Researcher: The target is a DUF503 domain-containing protein from Bacillota: MIIGICRIEIFLPNSQSLKEKRRVLKSLIQKLRQKFNISIAEIENQDKWQKTTLAIVCVSSSSRFVNKVIEQILNEIEKFNDGHVINYDIEII
The starting nanobody, numbered sequentially along its chain, is: QVQLQESGGGLVQPGGSLRLSCAASGRILEILMSSWFRQAPGKEREFVAVALRRGGSTFYADSVQGRFTVSRDDAKNTVYLQMNSLKPEDTAVYYCAIDVPRDDGGSEEYWGQGTQVTVSA

This is the structural model for those sequences.
Amino acid sequence: MIIGICRIEIFLPNSQSLKEKRRVLKSLIQKLRQKFNISIAEIENQDKWQKTTLAIVCVSSSSRFVNKVIEQILNEIEKFNDGHVINYDIEII
Amino acid sequence: QVQLQESGGGLVQPGGSLRLSCAASGRILEILMSSWFRQAPGKEREFVAVALRRGGSTFYADSVQGRFTVSRDDAKNTVYLQMNSLKPEDTAVYYCAIDVPRDDGGSEEYWGQGTQVTVSA
């Protein structure tokens, strides 16, 4: 059993309020859930307009598959016009 | 452990230019993101500009797009804001912020004390 844990910090350039941030995050999270079999939530920076920290968990029998999914998620976030990755960390258990 | 010092503010006439500097000192492995904010009297602090290390991307508030440019000198751990075509509306205290890495994939945010920019005839 392989568990991938990814912590991703994201800059939200077009957000000018917490309400706008929540709308942008809802859109991003929904898009990621539709493409990937993951658990995902905001875990830090809830009070910031232009910054968020997401936690993502993925499970598989293959570490190659877990790494591929996480890389695809990072690429998807970078394609998302309203979000850009500041930093991330990956742990595979 | 990180200290930021802004400089380069002052009094300038409309249409003039200023270059702000933000020098970082202390234990800095890298700067993940550098940001500029400003606060006019009686108003909330507002976003001005940001430079991201990842991808080399920059973003600007609509009110400064095309007039302001961020840049950085990693050898000196210094971030710059070039402000051109200044307007009275740009009058504010300008703050620099940087984000440096934490061990857990997040970042730690540090702020300077600010530098005054005044644009008046």

Modeller: All structures and binding outcomes here are computed predictions, not measurements.

Researcher: The first trial is D99T, in the nanobody's CDR3. What happens?

Modeller: The modelled interaction gets weaker. Asp99 forms a salt bridge with target Lys51, which the uncharged threonine hardly reaches. Salt bridges to target Glu78 and Arg7 also disappear, so the effect may spread beyond this position.

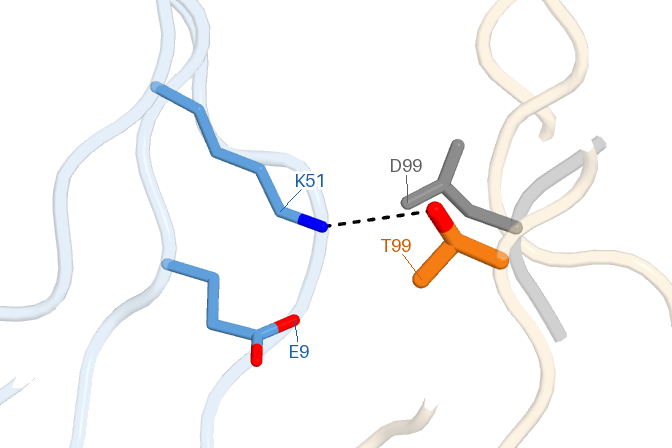
D99T near target Glu9 and Lys51, with the old side chain gray, the new one orange and target residues blue. Here and below, any dashes link polar atoms that lie close in one sampled model; the text counts only contacts that most of the models share.

Researcher: What about G106L, also in CDR3?

Modeller: Predicted binding stays about the same. Leucine keeps glycine's backbone hydrogen bond to target Asn87 and adds packing against Arg7, Ile8, Glu9, Tyr88 and Asp89. The binder loses Asp104's salt bridge and Gly105's backbone bond, perhaps cancelling the gain.

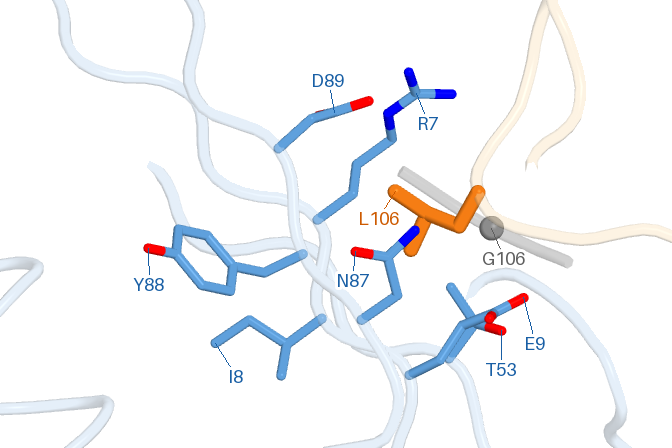
G106L with target Arg7, Glu9, Asn87 and their neighbours.

Researcher: And D104Q, in the same loop?

Modeller: There is little change in the modelled interaction. Asp104 meets target Arg7 through packing, a salt bridge and a backbone bond, whereas glutamine makes no lasting contact. The loop also trades its backbone bonds to target Asn87 for one to Asp89. The Arg7 bridge appears dispensable.

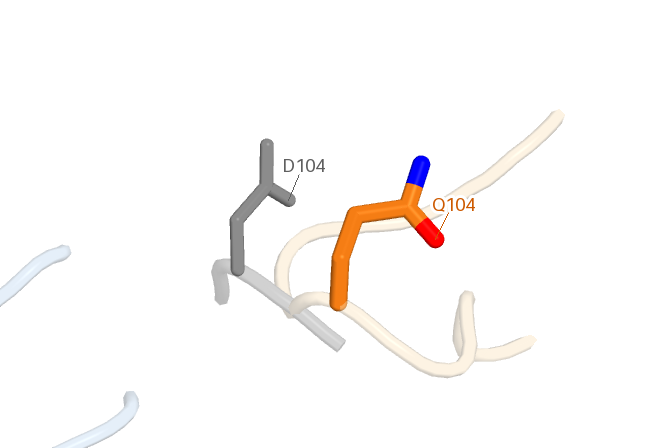
D104Q, with the old binder laid onto the new pose and no target residue close enough to draw.

Researcher: What does P101I do in CDR3?

Modeller: It weakens the modelled interaction, and the binder can no longer be placed reliably. Pro101 only grazes target Asn87, so contacts don't explain this. Proline's rigid ring may help shape the loop.

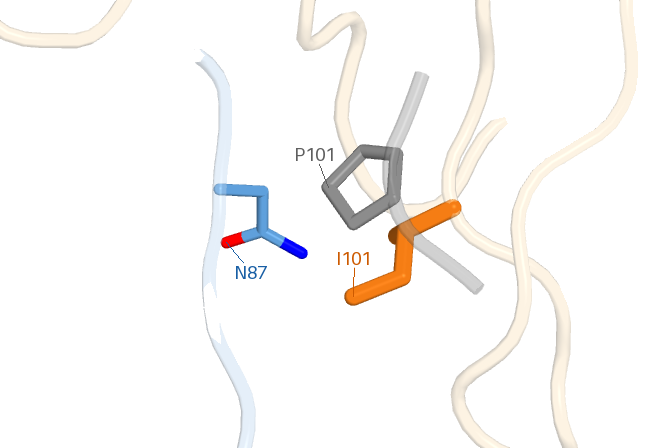
P101I beside target Asn87.

Researcher: Suppose D104R reverses the charge at 104?

Modeller: The predicted strength is roughly unchanged. The aspartate's bridge to target Arg7 goes, and arginine merely brushes Arg7, Asp89 and Glu91. Again, the position doesn't seem to need an acid.

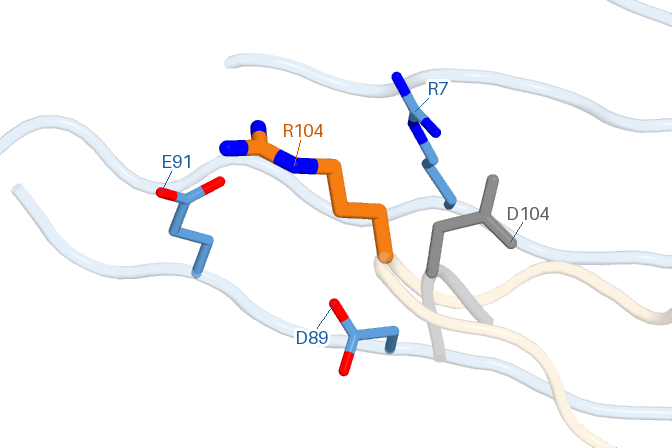
D104R with target Arg7, Asp89 and Glu91.

Researcher: How does L52N fare, in CDR2?

Modeller: The modelled interaction gets far weaker, with no dependable pose. Leu52 rests against target Phe11 and His84. Asparagine is similar in size but polar, which suggests this spot needs a hydrophobic side chain.

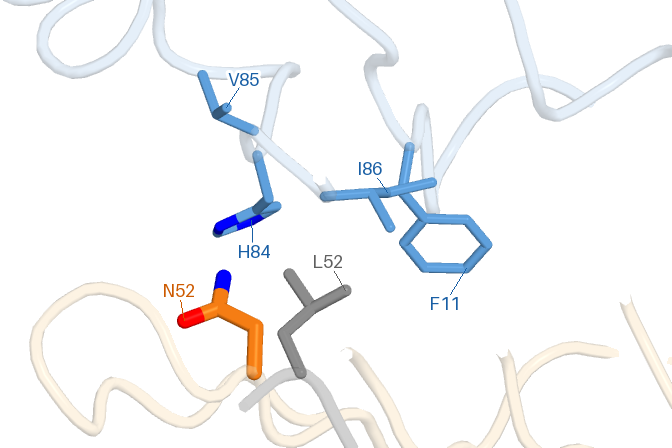
L52N near target Phe11, His84, Val85 and Ile86.

Researcher: Back in CDR3, what about S107M?

Modeller: This strengthens the modelled interaction, so it joins the parent sequence. Serine's hydrogen bonds to target Glu9 and Lys51 give way to methionine packing against Glu9 and Ile86. Nonpolar contact probably pays more here than those bonds. Binder Glu109 also gains a bridge to Lys51, Asp104 loses its bridge to Arg7, and the loop's backbone bonding shifts from target Asn87 to Asp89.

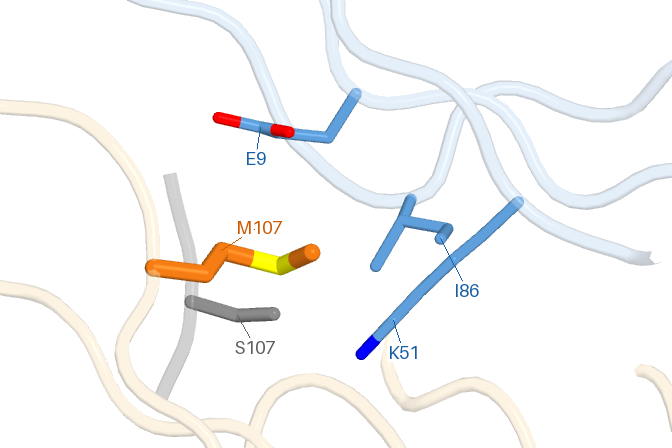
S107M with target Glu9, Lys51 and Ile86.

Researcher: With Met107 in place, what does G106K do?

Modeller: Predicted binding weakens. Glycine's backbone bond to target Asp89 is replaced by lysine packing on Arg7 and bridging to Glu44. But binder Arg102 loses its own bridge to Glu44, so lysine seems only to take over an existing partner.

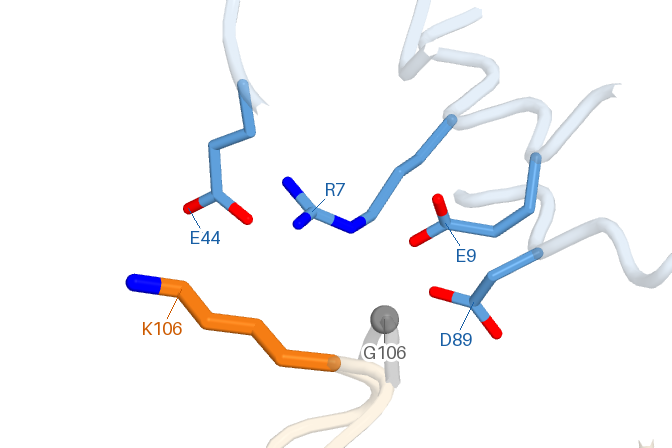
G106K with target Arg7, Glu9, Glu44 and Asp89.

Researcher: And F59N, in CDR2?

Modeller: The result is a weaker modelled interaction. Phe59 covers target Phe11, Pro13 and His84, while asparagine reaches only Pro13. Binder Leu52 picks up target Ile86, but that apparently cannot replace the ring's broad contact. Gly106's backbone bond is lost too.

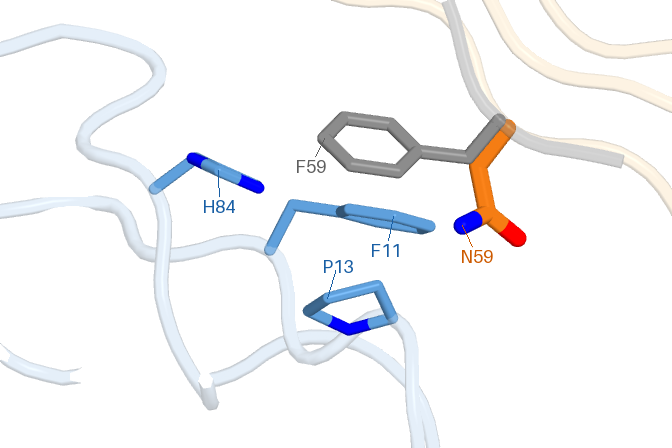
F59N with target Phe11, Pro13 and His84.

Researcher: What comes of S57K, nearby?

Modeller: The modelled interaction gets stronger, and Lys57 is carried forward. Ser57 has no consistent target contact. The longer, positive lysine reaches a salt bridge with Glu78 on the target's helix and a hydrogen bond with His84, apparently without costing other contacts.

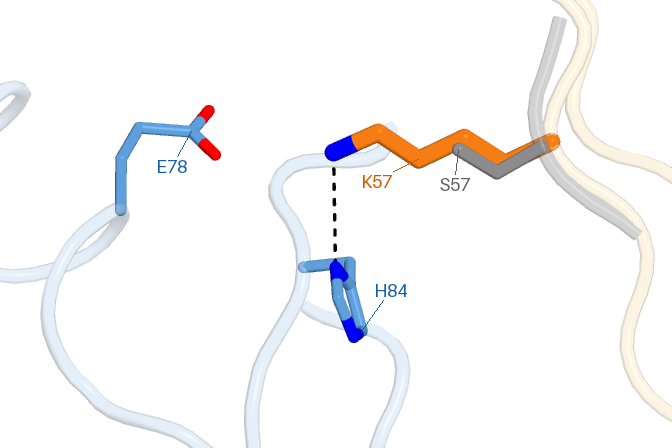
S57K with target Glu78 and His84.

Researcher: Staying in CDR2, what about R54Y?

Modeller: Modelled binding becomes much weaker. Arg54 packs against target Val85; tyrosine keeps that and adds Tyr88, while binder Gly106 loses its backbone bond. These contacts don't account for so large a drop. The positive charge may matter, since Arg54 bridges to target Glu78 in the starting design.

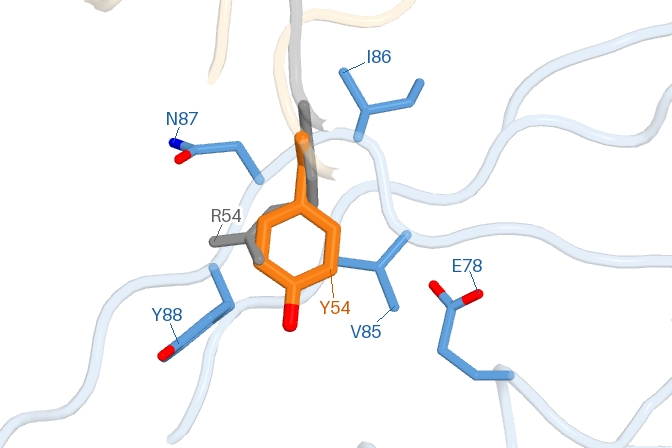
R54Y with target Glu78, Val85, Tyr88 and neighbouring residues.

Researcher: What if M33W in CDR1 comes together with G105Q in CDR3?

Modeller: The modelled interaction weakens sharply, and no trustworthy pose emerges. Met33 lies against target Phe11 and Ile86, while Gly105 just skims Arg7 and Asp89. Tryptophan might crowd the hydrophobic patch, or glutamine might restrict the loop, but their effects can't be separated.

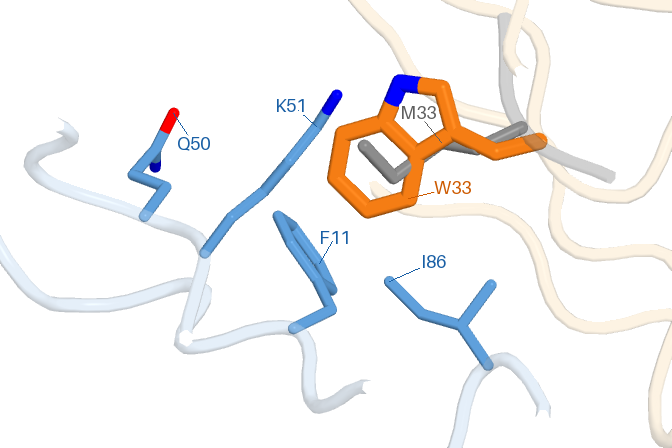
M33W with target Phe11, Gln50, Lys51 and Ile86.

Researcher: How about L32I, in CDR1?

Modeller: Predicted binding is far weaker. Isoleucine keeps leucine's contact with target Asn87 and adds Ile86, though binder Gly106 again loses its bond to Asp89. The contacts explain little; branching closer to the backbone may disturb the loop.

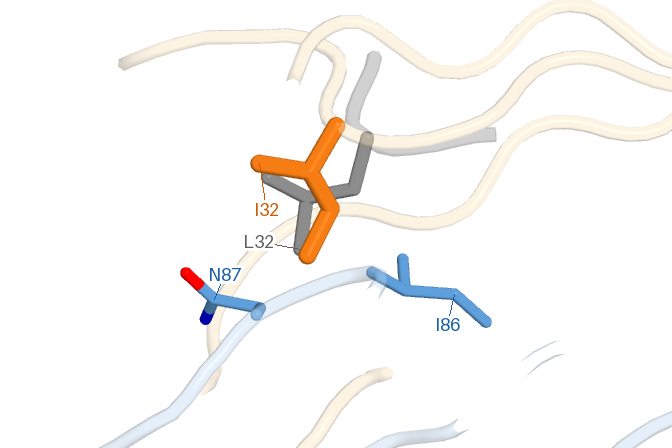
L32I beside target Ile86 and Asn87.

Researcher: What does G106L do now that the parent sequence has Lys57 and Met107?

Modeller: The modelled interaction holds about level. Leucine gives up glycine's bond to target Asp89 and packs against Arg7, Glu9 and Thr53. Binder residues 104, 105 and 107 gain backbone bonds to Arg7, Asn87 and Glu9 respectively, yet the extra contacts bring no clear benefit.

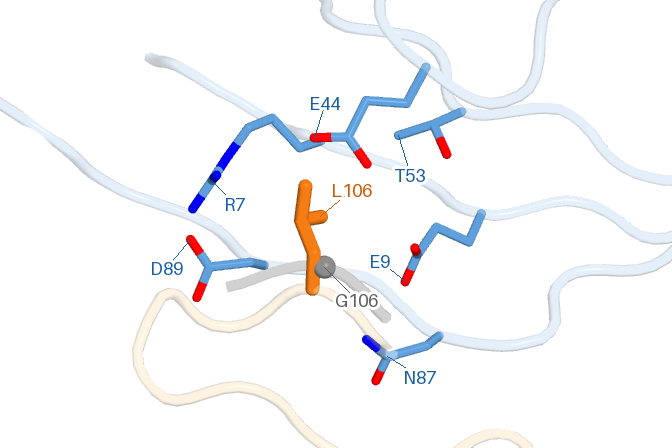
G106L with target Arg7, Glu9, Thr53 and surrounding residues.

Researcher: And D99E combined with G106R?

Modeller: Together they make the modelled interaction weaker. Glu99 preserves the bridge to target Lys51. Arg106 loses glycine's backbone bond and bridges to target Glu44, but sits against the like-charged Arg7. Binder Arg102 loses Glu44, and Glu109 loses target Lys48. This echoes G106K, though neither edit can be blamed individually.

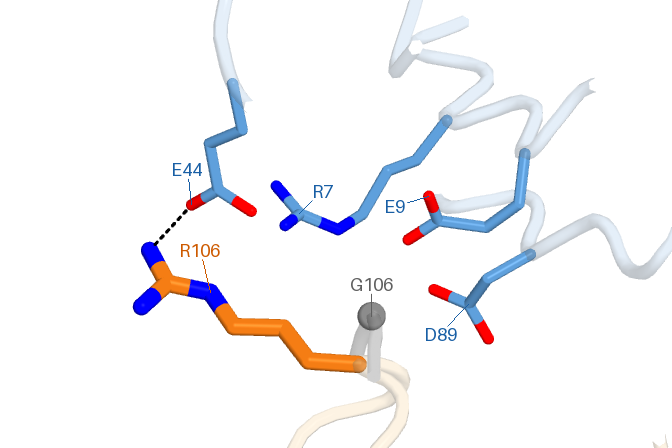
G106R with target Arg7, Glu9, Glu44 and Asp89.

Researcher: What about D104R combined with G106L?

Modeller: The pair gives a stronger modelled interaction, and both enter the parent sequence. Where Asp104 hardly touches target Arg7, Arg104 packs against it despite their like charges and bridges to Glu91. Leu106 exchanges the Asp89 bond for packing on Arg7. Binder Gly105 and Met107 gain backbone bonds to target Asn87 and Glu9, and Arg102 no longer crowds Arg7's charge. Each edit alone changes little, so they may cooperate, although D104R appears alone only in the starting design.

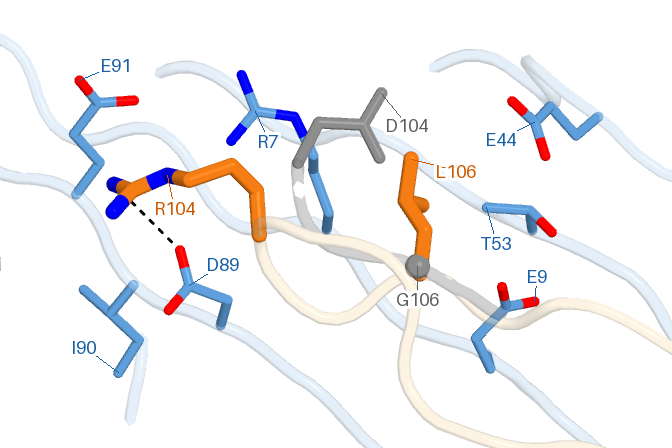
D104R and G106L with target Arg7, Glu9, Glu91 and their neighbours.

Researcher: What happens with D99Y?

Modeller: It leaves the modelled interaction weaker. Tyrosine packs against target Lys51 but cannot replace aspartate's salt bridge. Binder Lys57 and Glu109 also lose their bridges to Glu78 and Lys48. As with threonine, the missing negative charge is a plausible cause.

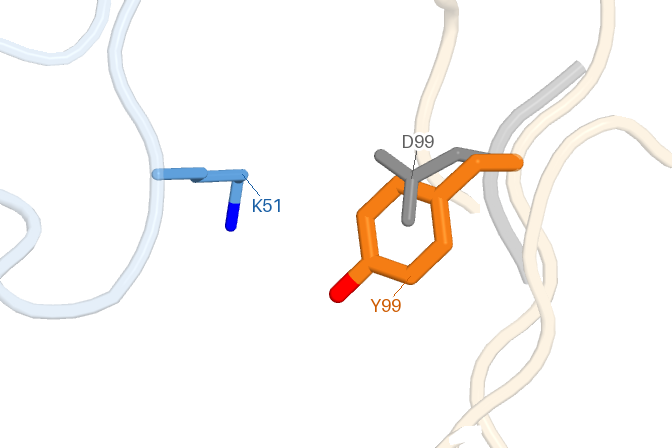
D99Y beside target Lys51.

Researcher: Which design is best overall?

Modeller: The one carrying S57K, D104R, G106L and S107M. Its modelled interaction is far stronger than the starting design's, and its interface is predicted with confidence.

Its sequence is: QVQLQESGGGLVQPGGSLRLSCAASGRILEILMSSWFRQAPGKEREFVAVALRRGGKTFYADSVQGRFTVSRDDAKNTVYLQMNSLKPEDTAVYYCAIDVPRDRGLMEEYWGQGTQVTVSA

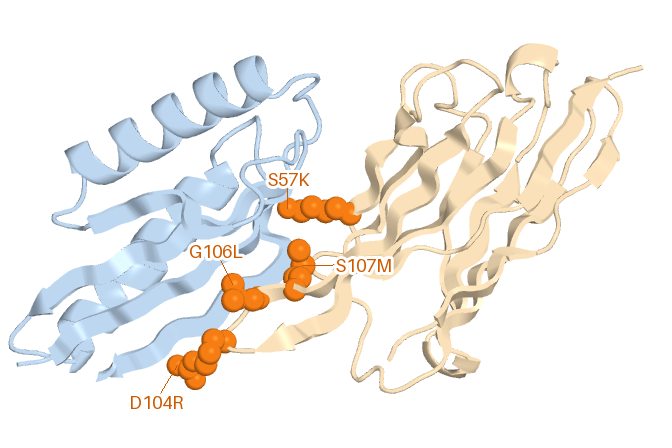
The whole final complex, with the target pale blue, the binder pale orange and side chains that differ from the start as orange spheres.

Researcher: So what does this target want from a binder?

Modeller: The predictions favor hydrophobic cover over target Phe11 and Ile86, supplied by binder Met33, Phe47, Val50, Leu52, Phe59 and Met107. Around that patch they favor matched charges: binder Arg54 and Lys57 for target Glu78, Asp99 and Glu109 for Lys51 and Lys48, and Arg102 for Glu44. They also favor Arg104 reaching target Glu91 when paired with Leu106 against Arg7, while the CDR3 backbone bonds to Glu9 and Asn87.

They argue against small polar residues at binder positions 52 and 59, uncharged replacements for Asp99 or Arg54, and a positive residue at 106 that competes with Arg102. Leu32 and Pro101 are best kept despite their modest contacts, and enlarging Met33 and Gly105 together is best avoided.